Student: The target is a peptidase inhibitor I78 family-domain-containing protein from Tuberaceae: MSSNEERTFNRLLDEQRAQNNPASVNTASEAEWRTKLSGKKIIDGQAYSADTFSKRDLPEKHRVIPPGVVVTKDYHHDRLNVHVDEQGNTTHVTFG

The starting antibody Fv, numbered sequentially along each chain, is: VH: QVQLVQSGAEVKKPGASVKVSCKASGYTFTDHIMHWVRQAPGQGLEWMGRIDPSDGDTKYAPRLQDRVTMTRDTSTSTVYMELSSLRSEDTAVYYCARDQLWTLDYWGQGTTVTVSS VL: DVVMTQSPLSLPVTLGQPASISCKSSQSLDDDYGGYPVNWFQQRPGQSPRRLIYWLSKRASGVPDRFSGSGSGTDFTLKISRVEAEDVGVYYCMQNLDDVATFGQGTRLEIK

Modelled complex:
Amino acid sequence: MSSNEERTFNRLLDEQRAQNNPASVNTASEAEWRTKLSGKKIIDGQAYSADTFSKRDLPEKHRVIPPGVVVTKDYHHDRLNVHVDEQGNTTHVTFG
Amino acid sequence: QVQLVQSGAEVKKPGASVKVSCKASGYTFTDHIMHWVRQAPGQGLEWMGRIDPSDGDTKYAPRLQDRVTMTRDTSTSTVYMELSSLRSEDTAVYYCARDQLWTLDYWGQGTTVTVSS
Amino acid sequence: DVVMTQSPLSLPVTLGQPASISCKSSQSLDDDYGGYPVNWFQQRPGQSPRRLIYWLSKRASGVPDRFSGSGSGTDFTLKISRVEAEDVGVYYCMQNLDDVATFGQGTRLEIK
Repeated sequence: MSSNEERTFNRLLDEQRAQNNPASVNTASEAEWRTKLSGKKIIDGQAYSADTFSKRDLPEKHRVIPPGVVVTKDYHHDRLNVHVDEQGNTTHVTFG
Repeated sequence: QVQLVQSGAEVKKPGASVKVSCKASGYTFTDHIMHWVRQAPGQGLEWMGRIDPSDGDTKYAPRLQDRVTMTRDTSTSTVYMELSSLRSEDTAVYYCARDQLWTLDYWGQGTTVTVSS
Repeated sequence: DVVMTQSPLSLPVTLGQPASISCKSSQSLDDDYGGYPVNWFQQRPGQSPRRLIYWLSKRASGVPDRFSGSGSGTDFTLKISRVEAEDVGVYYCMQNLDDVATFGQGTRLEIK
């Protein structure tokens, strides 16, 4: 089994485990989005690079949270919160 | 430091065209949508349209879409706004403004276009 | 195609008194789809527009804390806690959800 095939298999196995546990599903989905967005600048345009991510490709239920914005304490288990700095670079992500 | 530098003032006759430039510096040009906004004397701010400099995609205000064309040159980090079939009501100051996540954080100095018969 | 409607369009205020400007959007500016698209600009007589408030409630650099922005859904407000002589000018709300930047008609603030 090649190194790429082994990583693909392990990823699929992790997804199956996440499907069987709702709390695990949120953790796996958050980890997936952390990987996709980590260190990337959220941009308005559609054409982007390895260092950017288009706002339009975020999940339907999301919010982008700039620094210093007052955020409600409501909780939505399927809402992706993308925290960014003043330049739009992703600092961290959560679900809630 | 982000700067948007626009071309100089223009005087045009009705029926002519004008092309205003906006040169960007201090940031990655293709990361940010650029808007064009104008203000006629004594009037409010009017959004004209915007361009995505990464792929050249445009969206125009419906009132202007038959007369406005926005383009860019990524090699010079410059956007252009061309308004054709000029009328006296097109007399205004024309601004470019950079989009940053729901705000227009940097504006050009403005370009006065005067249309007189 | 979001329309921003300001009221009042003319706002005479006594020095030192509070002022409030309303802006209504033609559709909800839902933050679940990308955050806080509402902005406020100030234009002093003879000057270019200046950003006051962005991301709904964040003050731009150099803007005094007597300015505040708030709102949700379709209803947004700019407040000035104590109007000063330098605050004379026209105030515009703006939204730019979905890459369209549409402005309110402006509110002319004057000292009476």

Tutor: The complexes are computer models, and every binding outcome is predicted from them, not measured.

Student: Light Gly34, in CDR-L1, grazes target His62 and Val64. Is Gly34Thr a good or bad idea for binding?

Tutor: Neither, really. Predicted binding holds steady. Threonine only brushes target His62 and Arg63, apparently adding little, so the starting design remains the baseline.

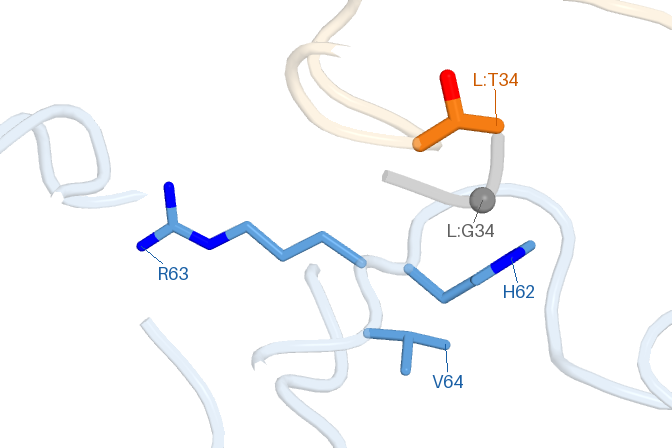
Light Gly34Thr near target His62, Arg63 and Val64, with the old residue gray, the new orange and the target's residues blue. The close-ups each come from a single predicted structure, whose polar contacts are dashed; a bond that most other predictions lack is treated as absent in the text.

Student: Heavy His32, in CDR-H1, hydrogen-bonds to target Lys41, while heavy Asp99, in CDR-H3, sits near target Asp44. Might His32Tyr + Asp99Gln bind more poorly?

Tutor: No; it is predicted to bind far better and becomes the baseline. Tyrosine keeps the hydrogen bond. Glutamine rests against target Asp44 and hydrogen-bonds to it, and the heavy Leu101 backbone gains a bond there too. Relieving repulsion between two acids plausibly helps, though neither replacement is isolated.

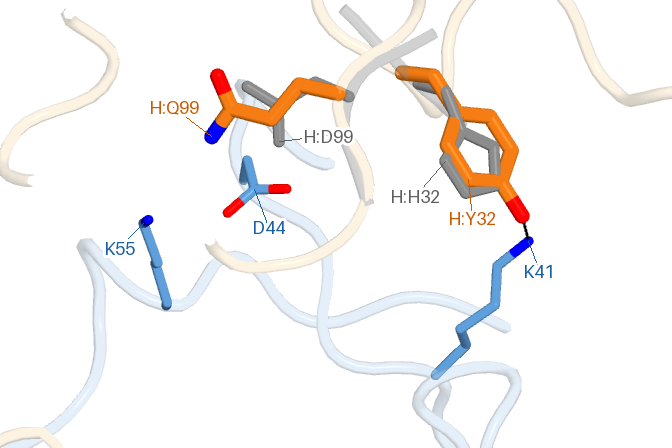
Heavy His32Tyr + Asp99Gln with target Lys41, Asp44 and Lys55.

Student: Heavy Gln100 hydrogen-bonds to the target's Glu86 backbone. Light Asp99, in CDR-L3, lies near target Asp44 and forms salt bridges with target Lys55 and Arg56. Does heavy Gln100Phe + light Asp99Gly weaken binding?

Tutor: Yes, in the prediction it does. Phenylalanine lies against target Gln87 and Gly88, glycine makes no lasting contact, and heavy Asp31 loses its salt bridge to target Lys41. The lost polar contacts may be the cost, but either replacement could be responsible.

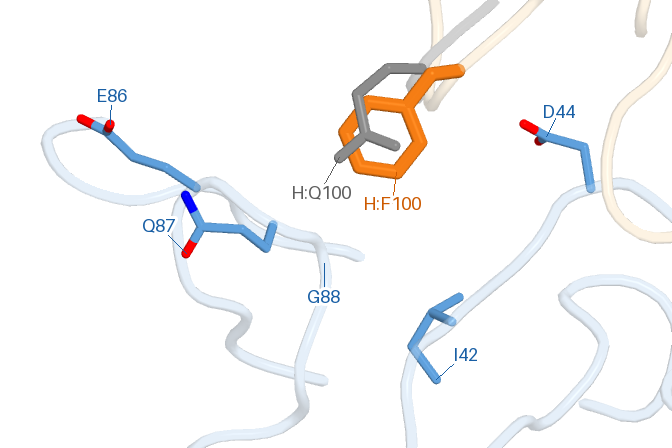
Heavy Gln100Phe with target Glu86, Gln87 and Gly88.

Student: Heavy Gln100 therefore keeps its bond, and light Gly34 skims target Arg63 and Val64. Is heavy Gln100Tyr + light Gly34Ser likely to be harmful?

Tutor: No, it is predicted to be neutral, so the baseline stands. Tyrosine meets target Lys41 and bonds to the target backbone at Gln87 and Gly88. Serine meets target Arg63 and bonds to the target's Val64 backbone. These gains may just offset losing the glutamine's bond and heavy Asp31's salt bridge.

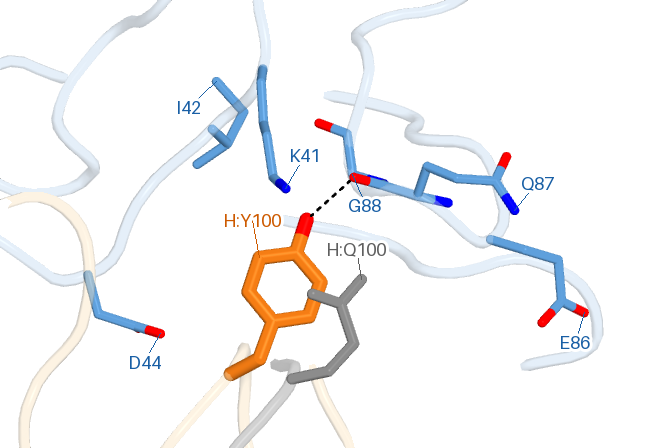
Heavy Gln100Tyr with target Lys41, Glu86, Gln87 and Gly88.

Student: Light Tyr54, in the framework, hydrogen-bonds to target Glu86. Tyr54Arg: good idea or bad?

Tutor: Bad idea; predicted binding drops. Arginine forms a salt bridge with that glutamate, while light Asp99 loses one with target Arg56. Perhaps a flexible charged chain fits here less well than a ring, even with an opposite charge nearby.

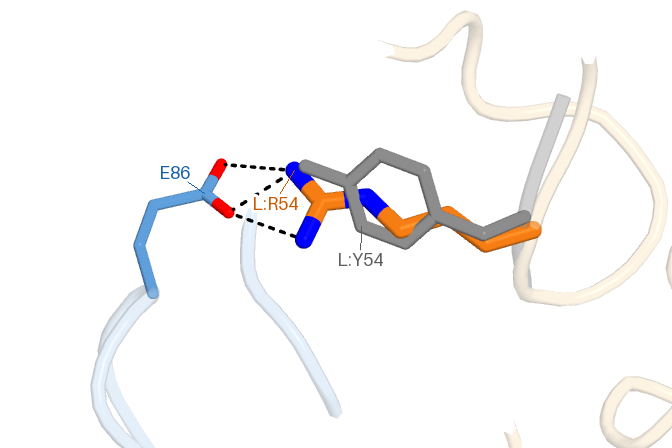
Light Tyr54Arg with target Glu86.

Student: Light Asn96, in CDR-L3, has no lasting contact with the target. Might the Asn96Leu candidate bind more poorly?

Tutor: No; better binding is expected, and it becomes the baseline. Leucine makes no stable contact either. In CDR-H2, however, heavy Ser54 now meets target Gly45 and Gln46, and heavy Asp55 pairs with target Arg56. Light Asp99 gives up that arginine, and heavy Asp52 loses a hydrogen bond. The benefit seems indirect, perhaps through how the loops settle.

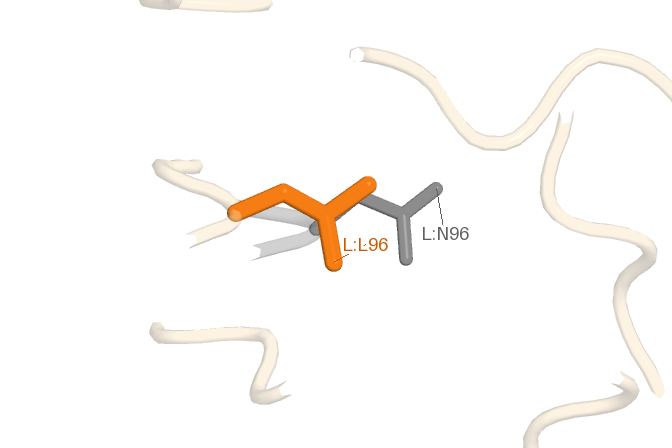
Light Asn96Leu, with no target residue close enough to draw.

Student: Light Tyr33, in CDR-L1, only brushes target His62 and Arg63. Does Tyr33Phe weaken binding?

Tutor: No, modelled binding looks unaffected, and the baseline stays. Phenylalanine still grazes target His62, which suggests the hydroxyl contributes little.

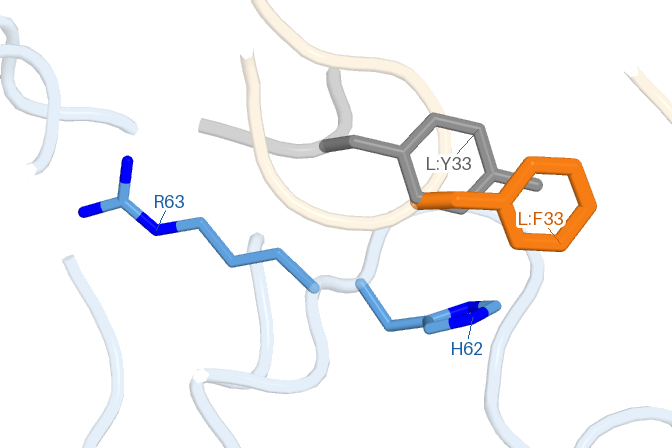
Light Tyr33Phe with target His62 and Arg63.

Student: Light Val38, in the same loop, has no consistent partner on the target. Is Val38Leu likely to be harmful?

Tutor: No, the prediction is neutral, and it isn't kept. Leucine finds no partner either. Light Tyr33 and Gly34 gain contacts along target Glu60 to His62, while light Asp30 leaves target Thr72, apparently an even trade.

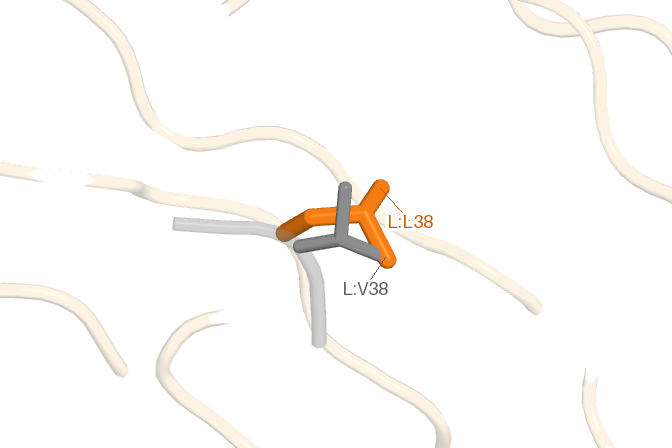
Light Val38Leu, with no target residue near enough to show.

Student: Heavy Trp102, in CDR-H3, lies against target Val64, Pro66 and Val84 and hydrogen-bonds to the first valine's backbone. Is Trp102Leu a good or bad idea?

Tutor: Bad idea; predicted binding drops sharply. Leucine merely skims target Asp44 and Lys55, and the antibody shifts position. Though hydrophobic, leucine probably cannot span the patch that the indole covers, and its side chain cannot donate a hydrogen bond.

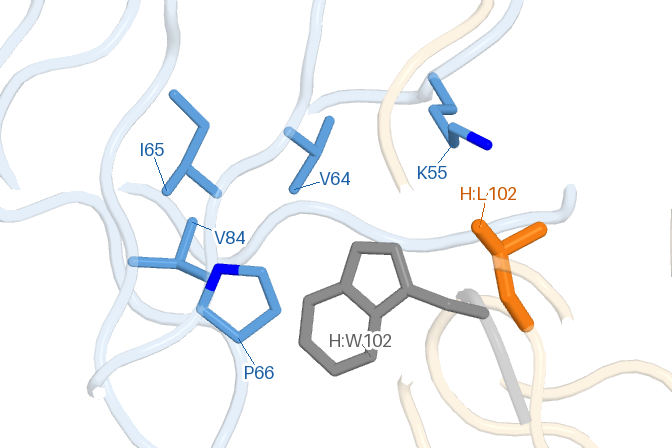
Heavy Trp102Leu with target Lys55, Val64, Pro66 and Val84.

Student: Heavy Tyr32 hydrogen-bonds to target Lys41. Might Tyr32Trp be expected to bind more poorly?

Tutor: No; it is predicted to bind better, making it the baseline. Tryptophan lies along target Lys41, Ile42, Ile43 and Asp44. That aspartate gains a hydrogen bond from the heavy Ile33 backbone and loses the one from heavy Gln99. Broad contact from the larger ring seems worth more than the tyrosine's bond.

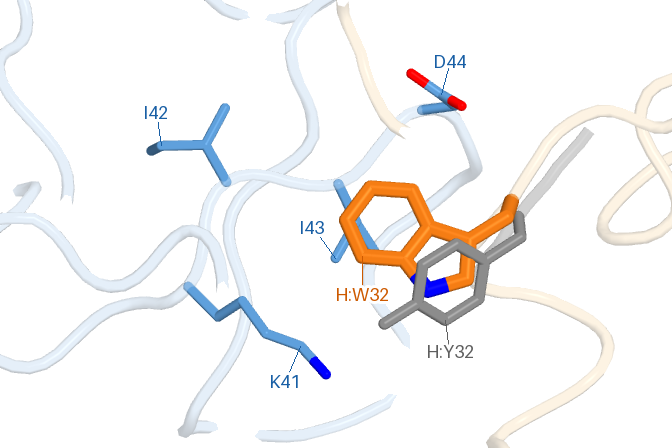
Heavy Tyr32Trp with target Lys41, Ile42, Ile43 and Asp44.

Student: Heavy Leu101, in CDR-H3, touches target Ile42 and Lys55, and its backbone bonds to target Asp44. Does Leu101Phe weaken binding?

Tutor: Yes, greatly, in the model. Phenylalanine keeps the backbone bond and touches target Ile42 and Val64. But heavy Trp102 loses target Val84, and heavy Ile33 and light Tyr54 lose hydrogen bonds. The bulkier ring may be pushing its neighbours out of place.

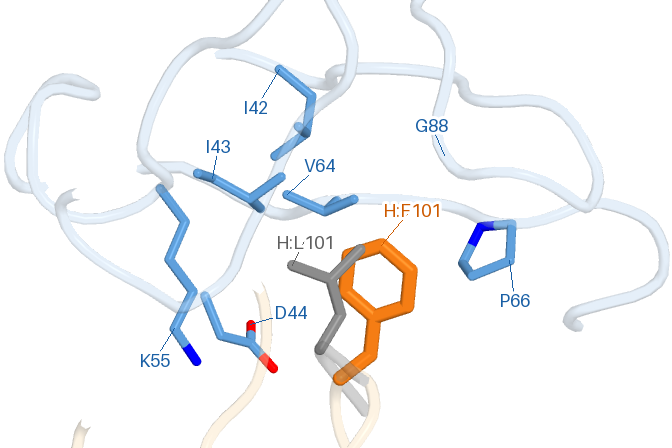
Heavy Leu101Phe with target Ile42, Asp44, Lys55 and Val64.

Student: Heavy Ile33, in CDR-H1, rests against target Asp44 and bonds to it through its own backbone. Is Ile33Asp likely to be harmful?

Tutor: Yes, harm is predicted. Aspartate keeps those contacts and adds a salt bridge to target Arg56, but it puts negative charge beside target Asp44. Heavy Trp102 also loses some packing. Those costs probably outweigh the new bridge.

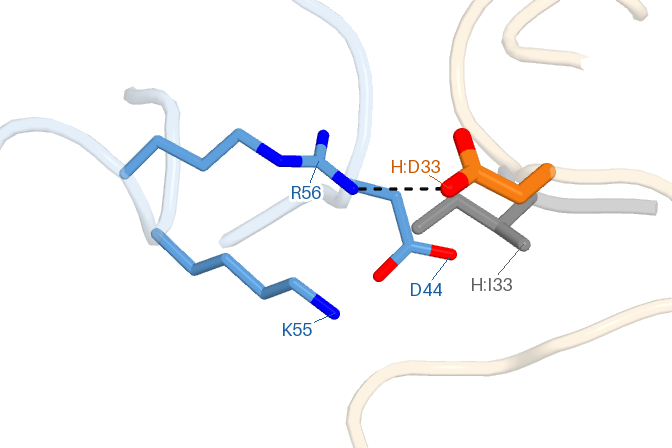
Heavy Ile33Asp with target Asp44, Lys55 and Arg56.

Student: Light Asp31, in CDR-L1, leans on target Arg63. Asp31Pro: good idea or bad?

Tutor: Bad idea; computed binding falls steeply. Proline only grazes target Arg79, and both heavy Gln100 and light Tyr54 lose their bonds to target Glu86. Proline restricts the backbone, so it may reshape the loop and disturb more distant contacts.

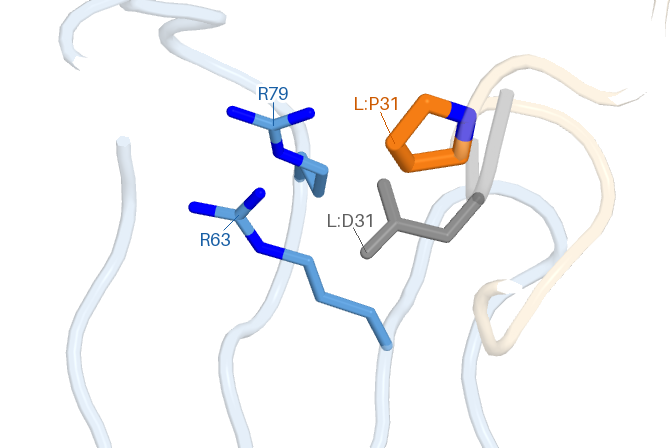
Light Asp31Pro with target Arg63 and Arg79.

Student: Heavy Gln99 sits against target Asp44. Might the Gln99Asn candidate bind more poorly?

Tutor: Yes, far poorer binding is expected. Asparagine hardly reaches that aspartate, the antibody moves, and heavy Leu101 loses its contact with target Ile42 and its bond to target Asp44. The same amide on a chain one carbon shorter seems unable to support this arrangement.

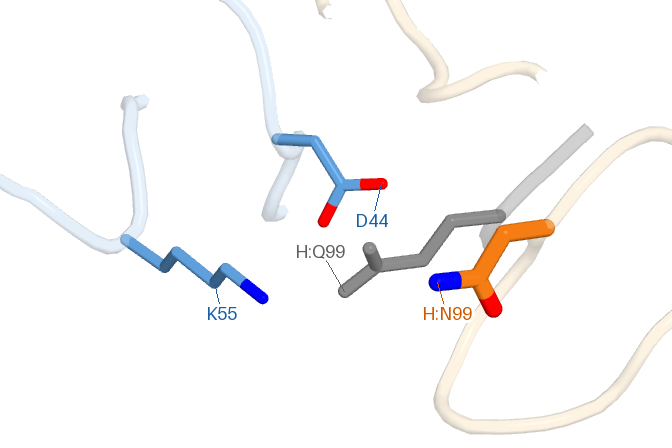
Heavy Gln99Asn with target Asp44 and Lys55.

Student: Heavy Asp31, in CDR-H1, forms a salt bridge with target Lys41, touches target Ile43 and makes backbone bonds with target Asp44 and Gly45. Heavy Gln99 still rests on target Asp44. Does heavy Asp31Gln + Gln99Asn weaken binding?

Tutor: Yes, the predicted loss is large. The new glutamine keeps all those contacts but the salt bridge. Asparagine does hydrogen-bond to target Asp44 here, yet heavy Ile33 loses its bond and heavy Trp102 some packing. Since Gln99Asn alone fares badly, the share due to Asp31Gln is unclear.

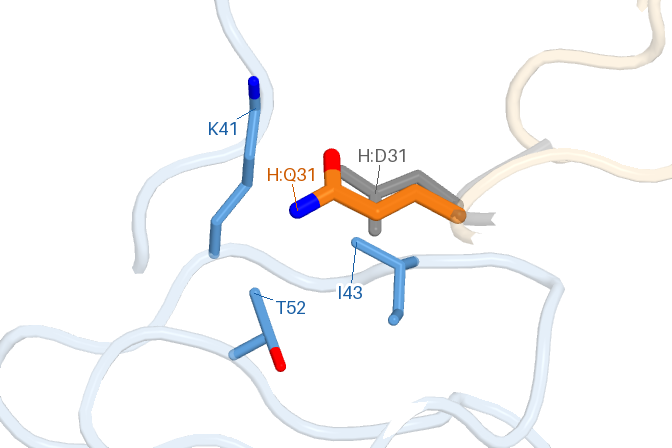
Heavy Asp31Gln with target Lys41, Ile43 and Thr52.

Student: Heavy Trp32 covers target Lys41 through Asp44, and heavy Trp102 covers target Val64, Ile65, Pro66 and Val84. Is Trp32Asn + Trp102Met likely to be harmful?

Tutor: Yes, it is predicted to be very harmful. Asparagine just brushes target Asp44, and methionine target Val64. Losing both broad rings probably explains it, though their effects cannot be separated.

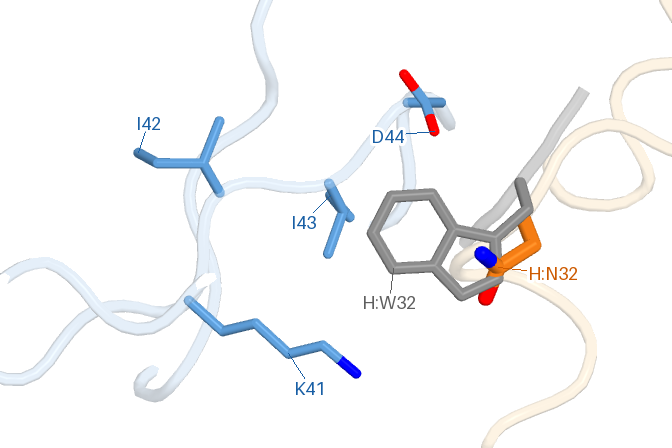
Heavy Trp32Asn with target Lys41, Ile42, Ile43 and Asp44.

Student: Which candidate is best overall?

Tutor: The one carrying heavy His32Trp + heavy Asp99Gln + light Asn96Leu. Its interface is confidently modelled, and it is predicted to bind far better than the start: VH: QVQLVQSGAEVKKPGASVKVSCKASGYTFTDWIMHWVRQAPGQGLEWMGRIDPSDGDTKYAPRLQDRVTMTRDTSTSTVYMELSSLRSEDTAVYYCARQQLWTLDYWGQGTTVTVSS VL: DVVMTQSPLSLPVTLGQPASISCKSSQSLDDDYGGYPVNWFQQRPGQSPRRLIYWLSKRASGVPDRFSGSGSGTDFTLKISRVEAEDVGVYYCMQLLDDVATFGQGTRLEIK

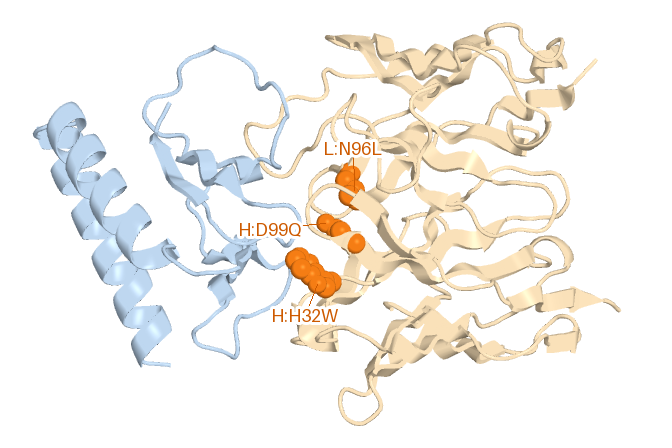
The whole final complex, with the target pale blue, the binder pale orange and side chains that differ from the start as orange spheres.

Student: So what does this target want from a binder?

Tutor: The predictions favor two large aromatic anchors: tryptophan at heavy 32 along target Lys41 to Asp44, and tryptophan at heavy 102 on the hydrophobic patch of target Val64, Pro66 and Val84. Around target Asp44 they favor uncharged residues of fitting size, with glutamine at heavy 99 and backbone hydrogen bonds from heavy Ile33 and Leu101. They also favor leucine at light 96, apparently indirectly, and tyrosine over arginine at light 54.

The modest replacements at light 33, 34 and 38 make little predicted difference. The models argue against acids at heavy 33 or 99, smaller anchors, a shorter side chain at heavy 99, a bulkier one at heavy 101, and proline at light 31.